# Designing a Nanobody Against a Paracoccus BLUF Domain-Containing Protein

The most distinctive residue of this site is a loop aspartate on the target, which three positively charged binder residues reach at once. The target is a BLUF domain-containing protein from Paracoccus; BLUF domains are known as flavin-binding sensors of blue light. The binder is a nanobody, a single antibody domain that makes contact mainly through three loops, CDR1 to CDR3. Structures and outcomes alike were computed from predicted models; nothing here was measured.

Target sequence: MITNLLYRSETTLQPKDPKLKAILAQARHRNGNMDITGYLHWEDGIFHQWIEGPEAELQIVERHIYGSKSHHGLTVLGRNVVPMRQFPGWDMALGLSEENMLFNFIATHEAGTADHQEYAKAVLAFMHAQSGTQVR

Starting binder sequence: QVQLQESGGGLVQAGGSLRLSCAASGITSSIYRMAWYRQTPGKQRERIAIILSDGATNYVDSVKGRFTISRDDAKNTMYLQMNSLIPEDTAVYYCNLREIGLYYSEKFWGRGTQVTVSS

Modelled complex:
């Protein structure tokens, strides 16, 4: 069984900030050692992150995320136990946008729904659409 | 609908100070962040300072130590204190606000205010 977590948060970091590059490098190293996979989307100072893996390892990563000073205003959008991963083979995929790519995507794909489950589905669909264009 | 009104721009001698203000109205979300951008002719807008709803801030290197962003949530107003001004700070300064709702986010811009630093 695989546990997943989707959250949203705010950051003051921009793509050119060395701290953002350092966060990614650290996450990729940690995730590779812990059988964690995921997708991080940065959009004009808003993070959406999907992480998934074994429950025990995921809880360790969760504590690091909750304690991190690199983001603020964390909102959990979903946490589930499922049979399969969404991003097998990605220690941490990254999407960057100065535009409203994610929010425009959500607006055209059931944005009128006001519950966390529908929002999380739309975010995940966006991440899949973006990951299909990425080079590992 | 969110509306932003900047004030406090003008002409100042190098080494001088200015304080910009941005008053926001029409905010419907309890969470919003504000930022100052500036633009010189022929260049893209650059975000120079940001303040989050919890008060966390960041600055680009070119203004660190000279500029201070702050907010007064009771008045829905953001400020930029600009000290030790240099001619390179000459630009149009724009207020930016991003509302962060539970399932949406939207950006709003002010009309801009000119800052001119003479040597």

Residues are counted sequentially along each chain, not by an antibody numbering scheme.

That aspartate is the target's D44. In the starting model it formed salt bridges with the binder's R33 (CDR1), R98 and K107 (both CDR3). The binder's I50, L52 and N58, all in CDR2, lay against the target's T12, while L52, D54 and A56 met its H72. In CDR3, I100 rested on the target's E10 and I46, the backbones of G101 and L102 hydrogen-bonded to its R8, Y103 sat among T113, D115, H116 and Y119, and S105 touched F103.

## Step 1: S53P and G101R

This step changed S53 in CDR2 to proline and G101 in CDR3 to arginine. Predicted binding was far weaker, so the parent sequence stayed as it was. S53 had only grazed the target's E10, whereas G101 had given R8 a backbone hydrogen bond. The model found no trustworthy placement for the double variant, so its new contacts cannot be read. Arginine's bulk may have been hard to fit where glycine has no side chain, but the edits were not separated.

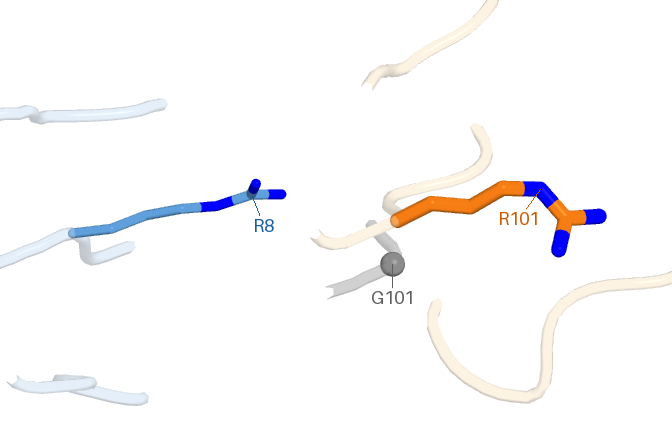
Close-up of G101R near the target's R8, with the old side chain in gray, the new one in orange and the target in blue. Here and below, any dashes link polar atoms that lie close in one sampled model; some don't hold up in repeat predictions, and the text doesn't count them.

## Step 2: R33Q

R33 in CDR1 became glutamine. The edit was predicted to impair binding, and the parent sequence was kept. The salt bridge to the target's D44 disappeared, and Q33 hydrogen-bonded to E10 instead. R98 gained a hydrogen bond to the backbone of D44, and S53 gained one to E10 through its own backbone, but Y103 lost its contacts with H116. Glutamine is polar but uncharged, which probably suits an acidic partner less well than arginine does.

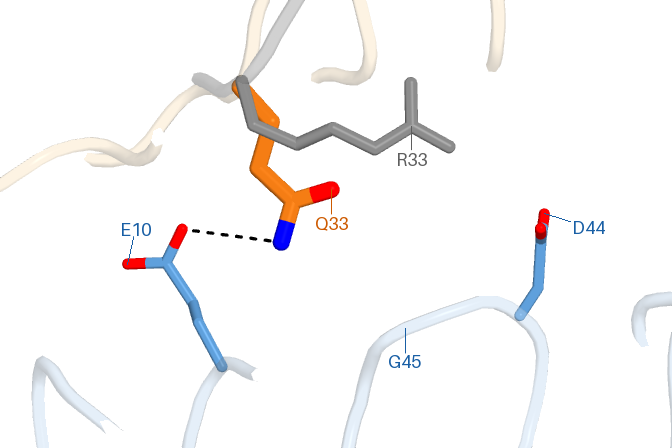
Close-up of R33Q with the target's E10, D44 and G45.

## Step 3: G101S

Here G101 alone was changed, to serine. Predicted binding was much weaker, and the parent sequence did not change. The backbone hydrogen bond to the target's R8 survived, so its loss cannot be the explanation. Around it, Y103 lost D115 and H116 and hydrogen-bonded to the backbone of T113 instead, while R98 and K107 each gained a contact with D44. Even a small side chain may be unwelcome at this position.

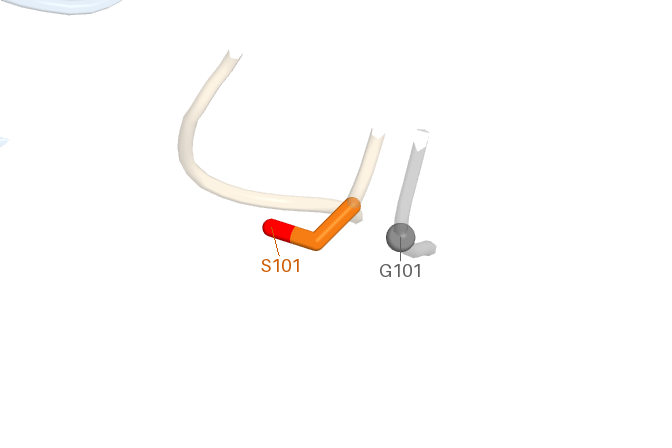
Close-up of G101S, where no target residue is close enough to be drawn.

## Step 4: L52F

L52 in CDR2 became phenylalanine. This was predicted to impair binding severely, and the edit was not carried forward. Leucine had rested on the target's T12 and H72; with phenylalanine, the model offered no reliable arrangement to compare. Both side chains are nonpolar, so the larger aromatic ring may simply have been too big for the space.

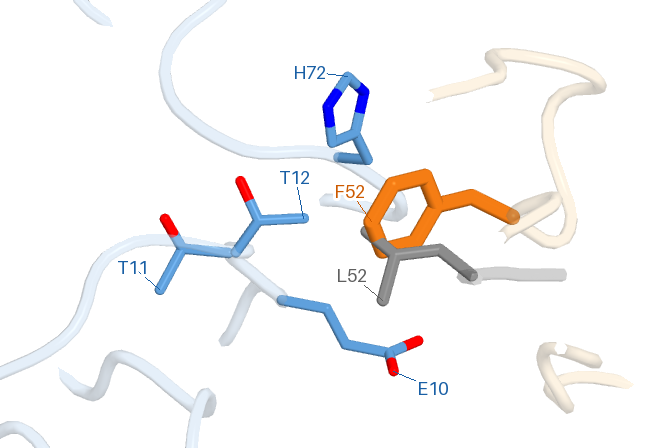
Close-up of L52F with the target's E10, T11, T12 and H72.

## Step 5: I31K and L102P

This step changed I31 in CDR1 to lysine and L102 in CDR3 to proline. Predicted binding was far stronger, and the double variant became the new parent sequence. I31 had made only slight contact with the target's E10; K31 lay against it and formed a salt bridge, a natural match of opposite charges. P102 gave up the backbone hydrogen bond that L102 had made to R8, keeping only light contact with R8 and Y119. Since the edits arrived together, neither can be credited with the gain.

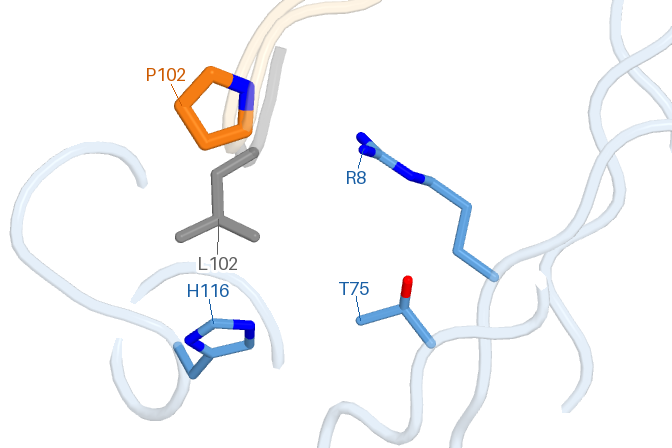
Close-up of L102P with the target's R8, T75 and H116.

## Step 6: D54N and S105N

Two binder residues became asparagine: D54 in CDR2 and S105 in CDR3. Predicted binding was far weaker, and the parent sequence was retained. D54 had hydrogen-bonded to the target's H72 and lain against it, while S105 had touched F103. No dependable pose emerged for the pair, so the contacts cannot show which edit did the damage.

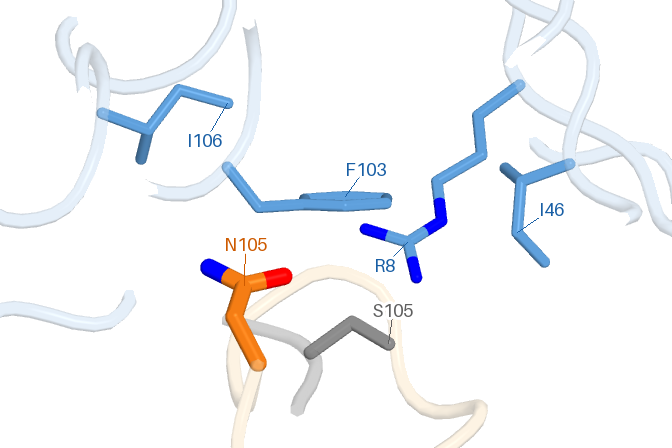
Close-up of S105N with the target's R8, I46, F103 and I106.

## Step 7: I50F

I50 in CDR2 became phenylalanine. The edit was predicted to impair binding greatly, and it was dropped. Isoleucine had been in contact with the target's T12, but the new model was too uncertain to show what replaced that contact. As the change kept a nonpolar side chain while enlarging it, size is the likelier problem.

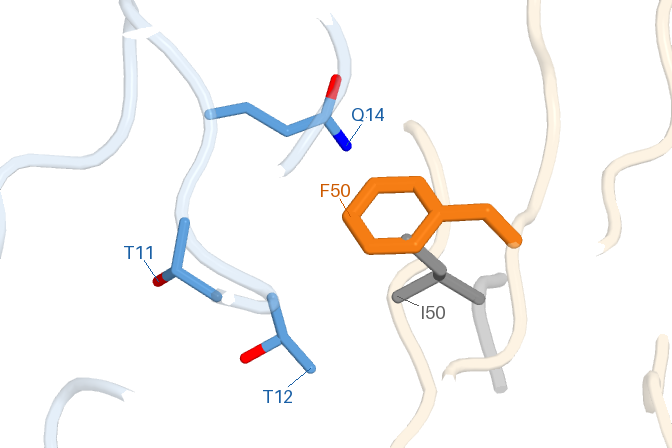
Close-up of I50F with the target's T11, T12 and Q14.

## Step 8: L52Q and Y103D

L52 in CDR2 became glutamine and Y103 in CDR3 became aspartate. Predicted binding was far weaker, leaving the parent sequence in place. In that parent, Y103 touched T113, A114, D115, H116 and Y119 of the target and hydrogen-bonded to the backbone of H116, while L52 covered T12 and H72. The variant had no reliable pose. Aspartate gives up tyrosine's aromatic surface and puts a negative charge near the target's D115, a plausible handicap, though the share of each edit is unknown.

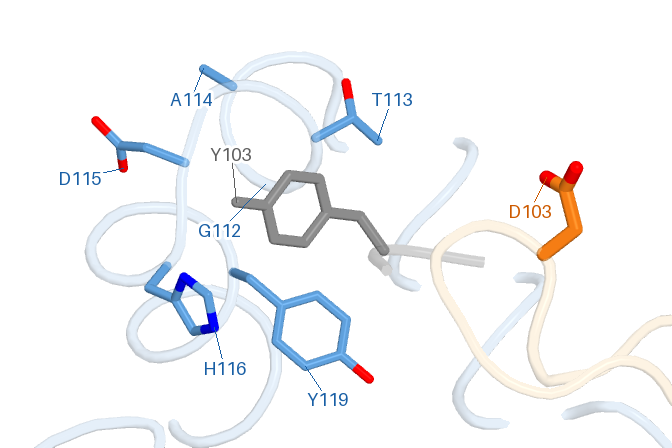
Close-up of Y103D, laid onto the pose of the parent sequence, with the target's G112, T113, A114, D115, H116 and Y119.

## Step 9: Y104W

Y104 in CDR3 became tryptophan. Predicted binding was stronger, and W104 was carried into the new parent sequence. Y104 had made only light contact with the target's F103; W104 made similarly light contact with R8, F103 and Y119. Tryptophan's larger aromatic surface may help beside F103 and Y119, but such slight contacts explain the gain only in part.

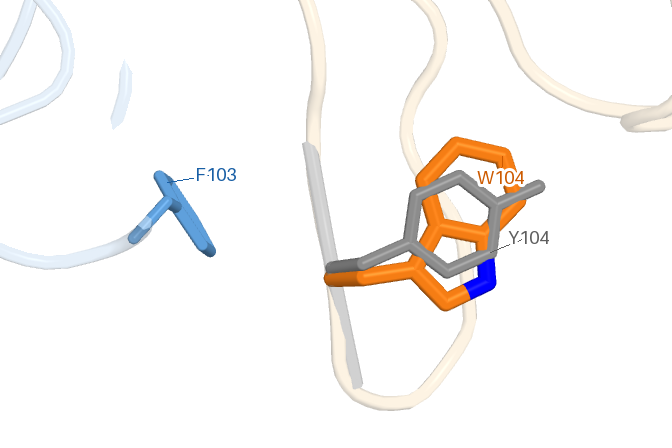
Close-up of Y104W with the target's F103.

## Step 10: K31S

K31 in CDR1 became serine. Predicted binding was essentially unchanged, so the parent sequence kept its lysine. The salt bridge to the target's E10 was lost, and S31 merely skimmed that residue. L52 moved into contact with E10, while the backbone of S105 lost its hydrogen bond to N100. The lysine's charge pairing therefore appears dispensable in this background, although serine is not the original isoleucine.

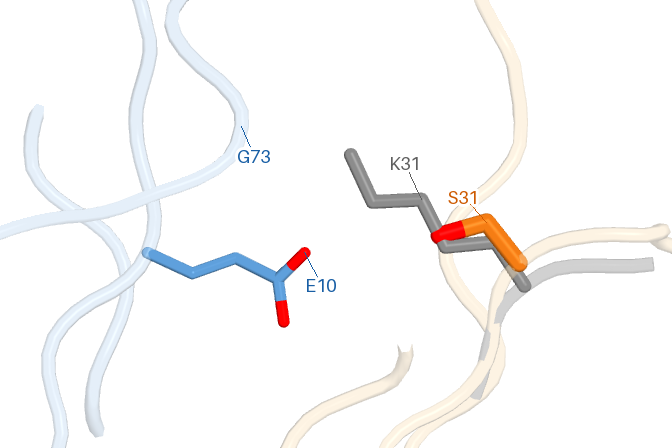
Close-up of K31S with the target's E10 and G73.

## Step 11: R33H

R33 in CDR1 became histidine. The edit was predicted to impair binding severely and was not kept. Arginine's salt bridge with the target's D44 was at stake, and no believable pose showed what histidine did in its place. Histidine is smaller and usually carries little positive charge, so it is probably a poor substitute opposite an aspartate.

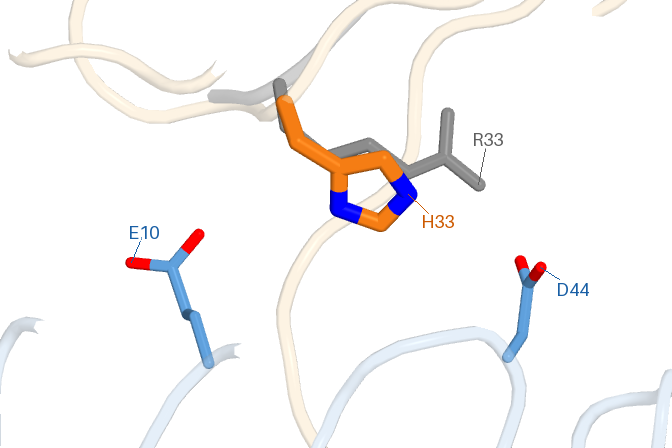
Close-up of R33H, laid onto the pose of the parent sequence, with the target's E10 and D44.

## Step 12: D54N

D54 in CDR2 became asparagine, this time alone. Predicted binding held level, and the parent sequence was unchanged. N54 kept both the hydrogen bond to the target's H72 and the contact against it. The two side chains are similar in size and both polar, so the negative charge seems unnecessary here. This casts suspicion on S105N in the earlier pair, without proving it, because the parent had since changed.

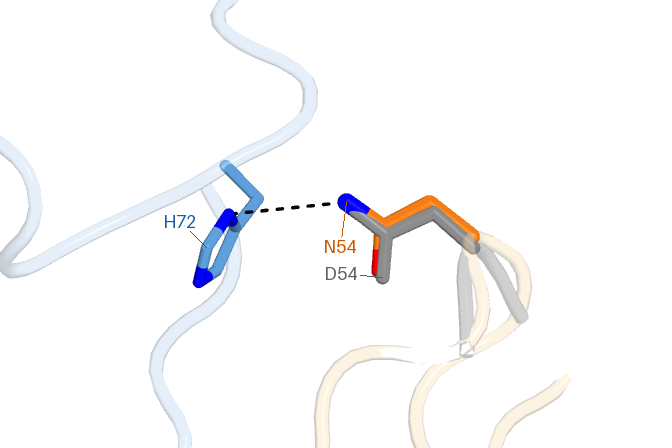
Close-up of D54N with the target's H72.

## Step 13: N58M

N58 in CDR2 became methionine. Predicted binding was weaker, and asparagine stayed in the parent sequence. N58 had touched the target's T12 and hydrogen-bonded to its backbone; M58 touched T12 and Q14 without that bond. R47, in the framework, also lost its hydrogen bond to the backbone of T12, though it gained a hydrogen bond to Q14 and a salt bridge with E98. R33 gained a hydrogen bond to the backbone of D44. Methionine's nonpolar chain probably could not replace asparagine's polar contact.

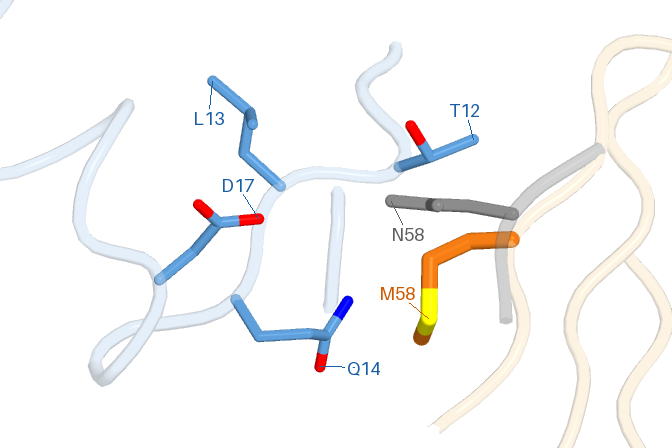
Close-up of N58M with the target's T12, L13, Q14 and D17.

## Step 14: R33N and I50H

R33 in CDR1 became asparagine and I50 in CDR2 became histidine. Predicted binding was far weaker, and neither edit was carried forward. The parent sequence had R33 paired with the target's D44 and I50 against T12; the variant's own contacts could not be modelled with confidence. Asparagine lacks arginine's charge, a likely cost beside D44, but the effect of histidine cannot be separated from it.

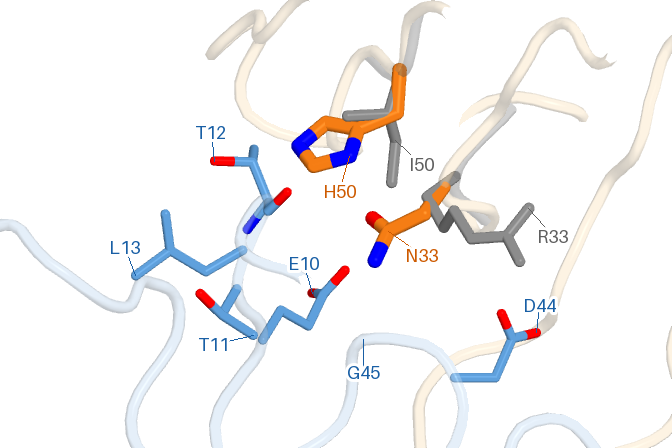
Close-up of R33N and I50H, laid onto the pose of the parent sequence, with the target's E10, T11, T12, L13, D44 and G45.

## Step 15: L52F

The change of L52 to phenylalanine was repeated, now in a parent sequence carrying K31, P102 and W104. Again it was predicted to impair binding severely, and leucine was retained. L52 still lay against the target's T12 and H72, and again no secure pose was found for F52. The new background had not made room for the larger ring, if size is indeed the obstacle.

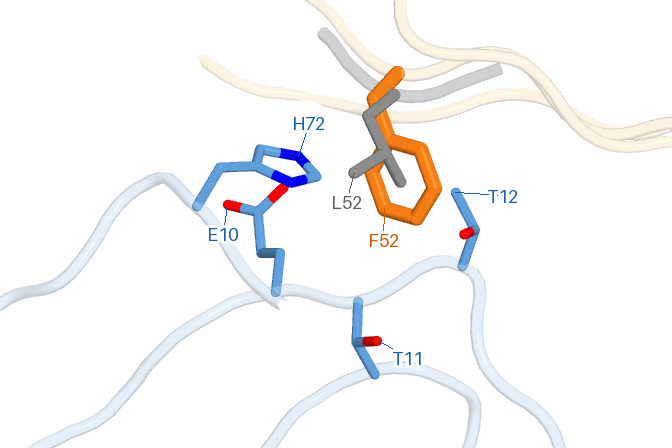
Close-up of L52F in the later parent sequence, with the target's E10, T11, T12 and H72.

## Step 16: I100L

I100 in CDR3 became leucine. Predicted binding was about equal, so the parent sequence stood. I100 had rested on the target's E10 and I46; L100 kept E10 but exchanged I46 for R8. The two side chains are equally nonpolar and alike in size, which may be why the swap was tolerated.

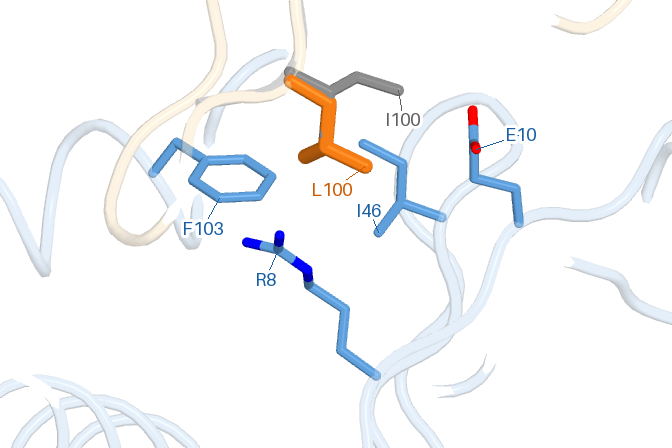
Close-up of I100L with the target's R8, E10, I46 and F103.

## Step 17: R33F and Y103G

R33 in CDR1 became phenylalanine and Y103 in CDR3 became glycine. Predicted binding was far weaker, and the parent sequence was kept. The edits removed the charge facing the target's D44 and the aromatic side chain that met T113, A114, D115, H116 and Y119. Either loss could plausibly hurt, but the pair was not split and its pose was unreliable.

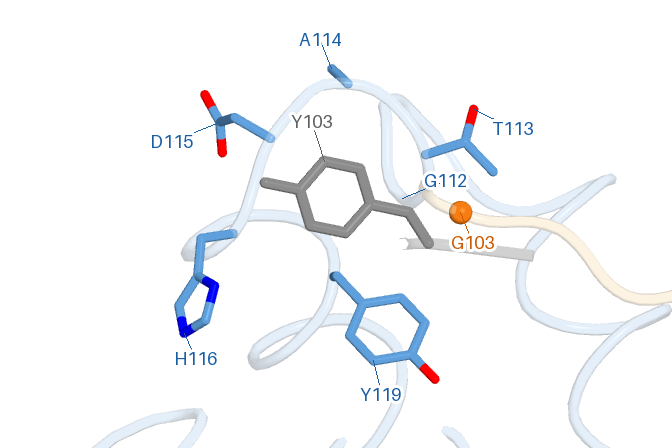
Close-up of Y103G, laid onto the pose of the parent sequence, with the target's G112, T113, A114, D115, H116 and Y119.

## Step 18: S105T

S105 in CDR3 became threonine. Predicted binding was far weaker, and serine was kept. T105 still touched the target's F103, but the backbone hydrogen bond to N100 was gone. Elsewhere, K31 lost its salt bridge with E10, Y103 its hydrogen bond to the backbone of H116, and K107 its hydrogen bond to the backbone of E98. New contacts from L52 to T11 and E10, and from R98 to F103, did not compensate. Threonine is only slightly larger than serine, so this spot may be tightly fitted.

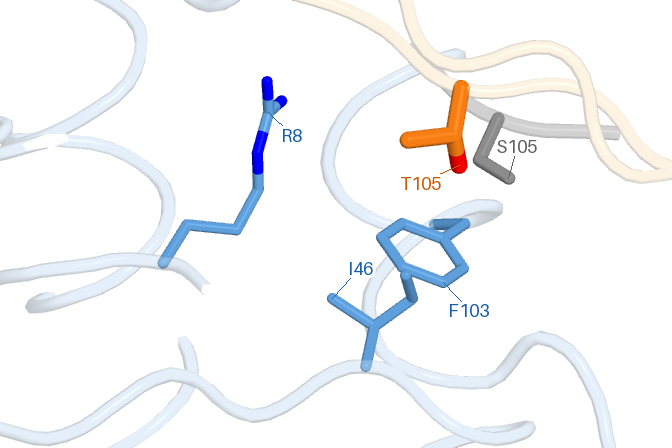
Close-up of S105T with the target's R8, I46 and F103.

## The final design

The best design overall was the parent sequence from Y104W, carrying I31K, L102P and Y104W. Its predicted binding was far stronger than that of the starting sequence, and its modelled interface was confident.

Final binder sequence: QVQLQESGGGLVQAGGSLRLSCAASGITSSKYRMAWYRQTPGKQRERIAIILSDGATNYVDSVKGRFTISRDDAKNTMYLQMNSLIPEDTAVYYCNLREIGPYWSEKFWGRGTQVTVSS

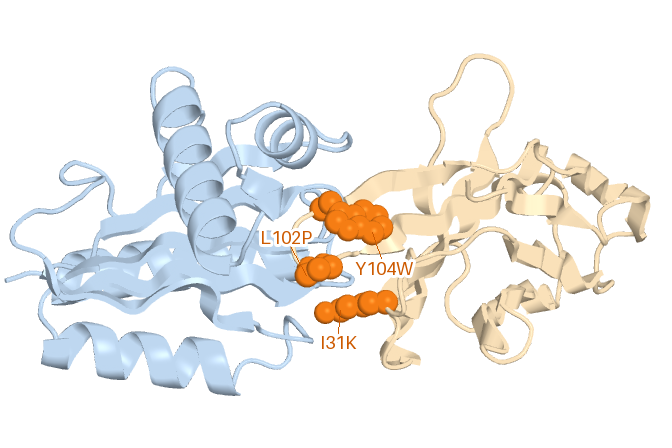
The whole final complex, with the target in pale blue, the binder in pale orange and the side chains that differ from the start (K31, P102 and W104) as orange spheres.

## What this target wants from a binder

The predictions favor a positive charge facing the target's D44. At binder position 33, arginine outdid glutamine and histidine when each was tried alone, and asparagine and phenylalanine also failed, though only in pairs. R98 and K107 share that aspartate in the model but were never edited.

Against T12 and H72, the predictions favor compact nonpolar side chains: isoleucine at 50 and leucine at 52. Phenylalanine failed at both, so large aromatic rings are best avoided there. Polar replacements fared badly too, but only alongside other edits. Position 58 favors asparagine, which can hydrogen-bond to the backbone of T12, over methionine. Position 54 needs a polar side chain that can reach H72, and aspartate and asparagine served equally well.

In CDR3, the predictions favor keeping glycine at 101 and serine at 105, where even small enlargements were costly. Tyrosine at 103 has broad contacts around H116, but its value is only suggested, since it was edited only in pairs. Position 100 accepts isoleucine or leucine, and tryptophan at 104 is preferred to tyrosine.

The large gain from I31K with L102P remains unassigned. Serine later matched lysine at 31, which hints that proline at 102 mattered more, but L102P was never tested alone.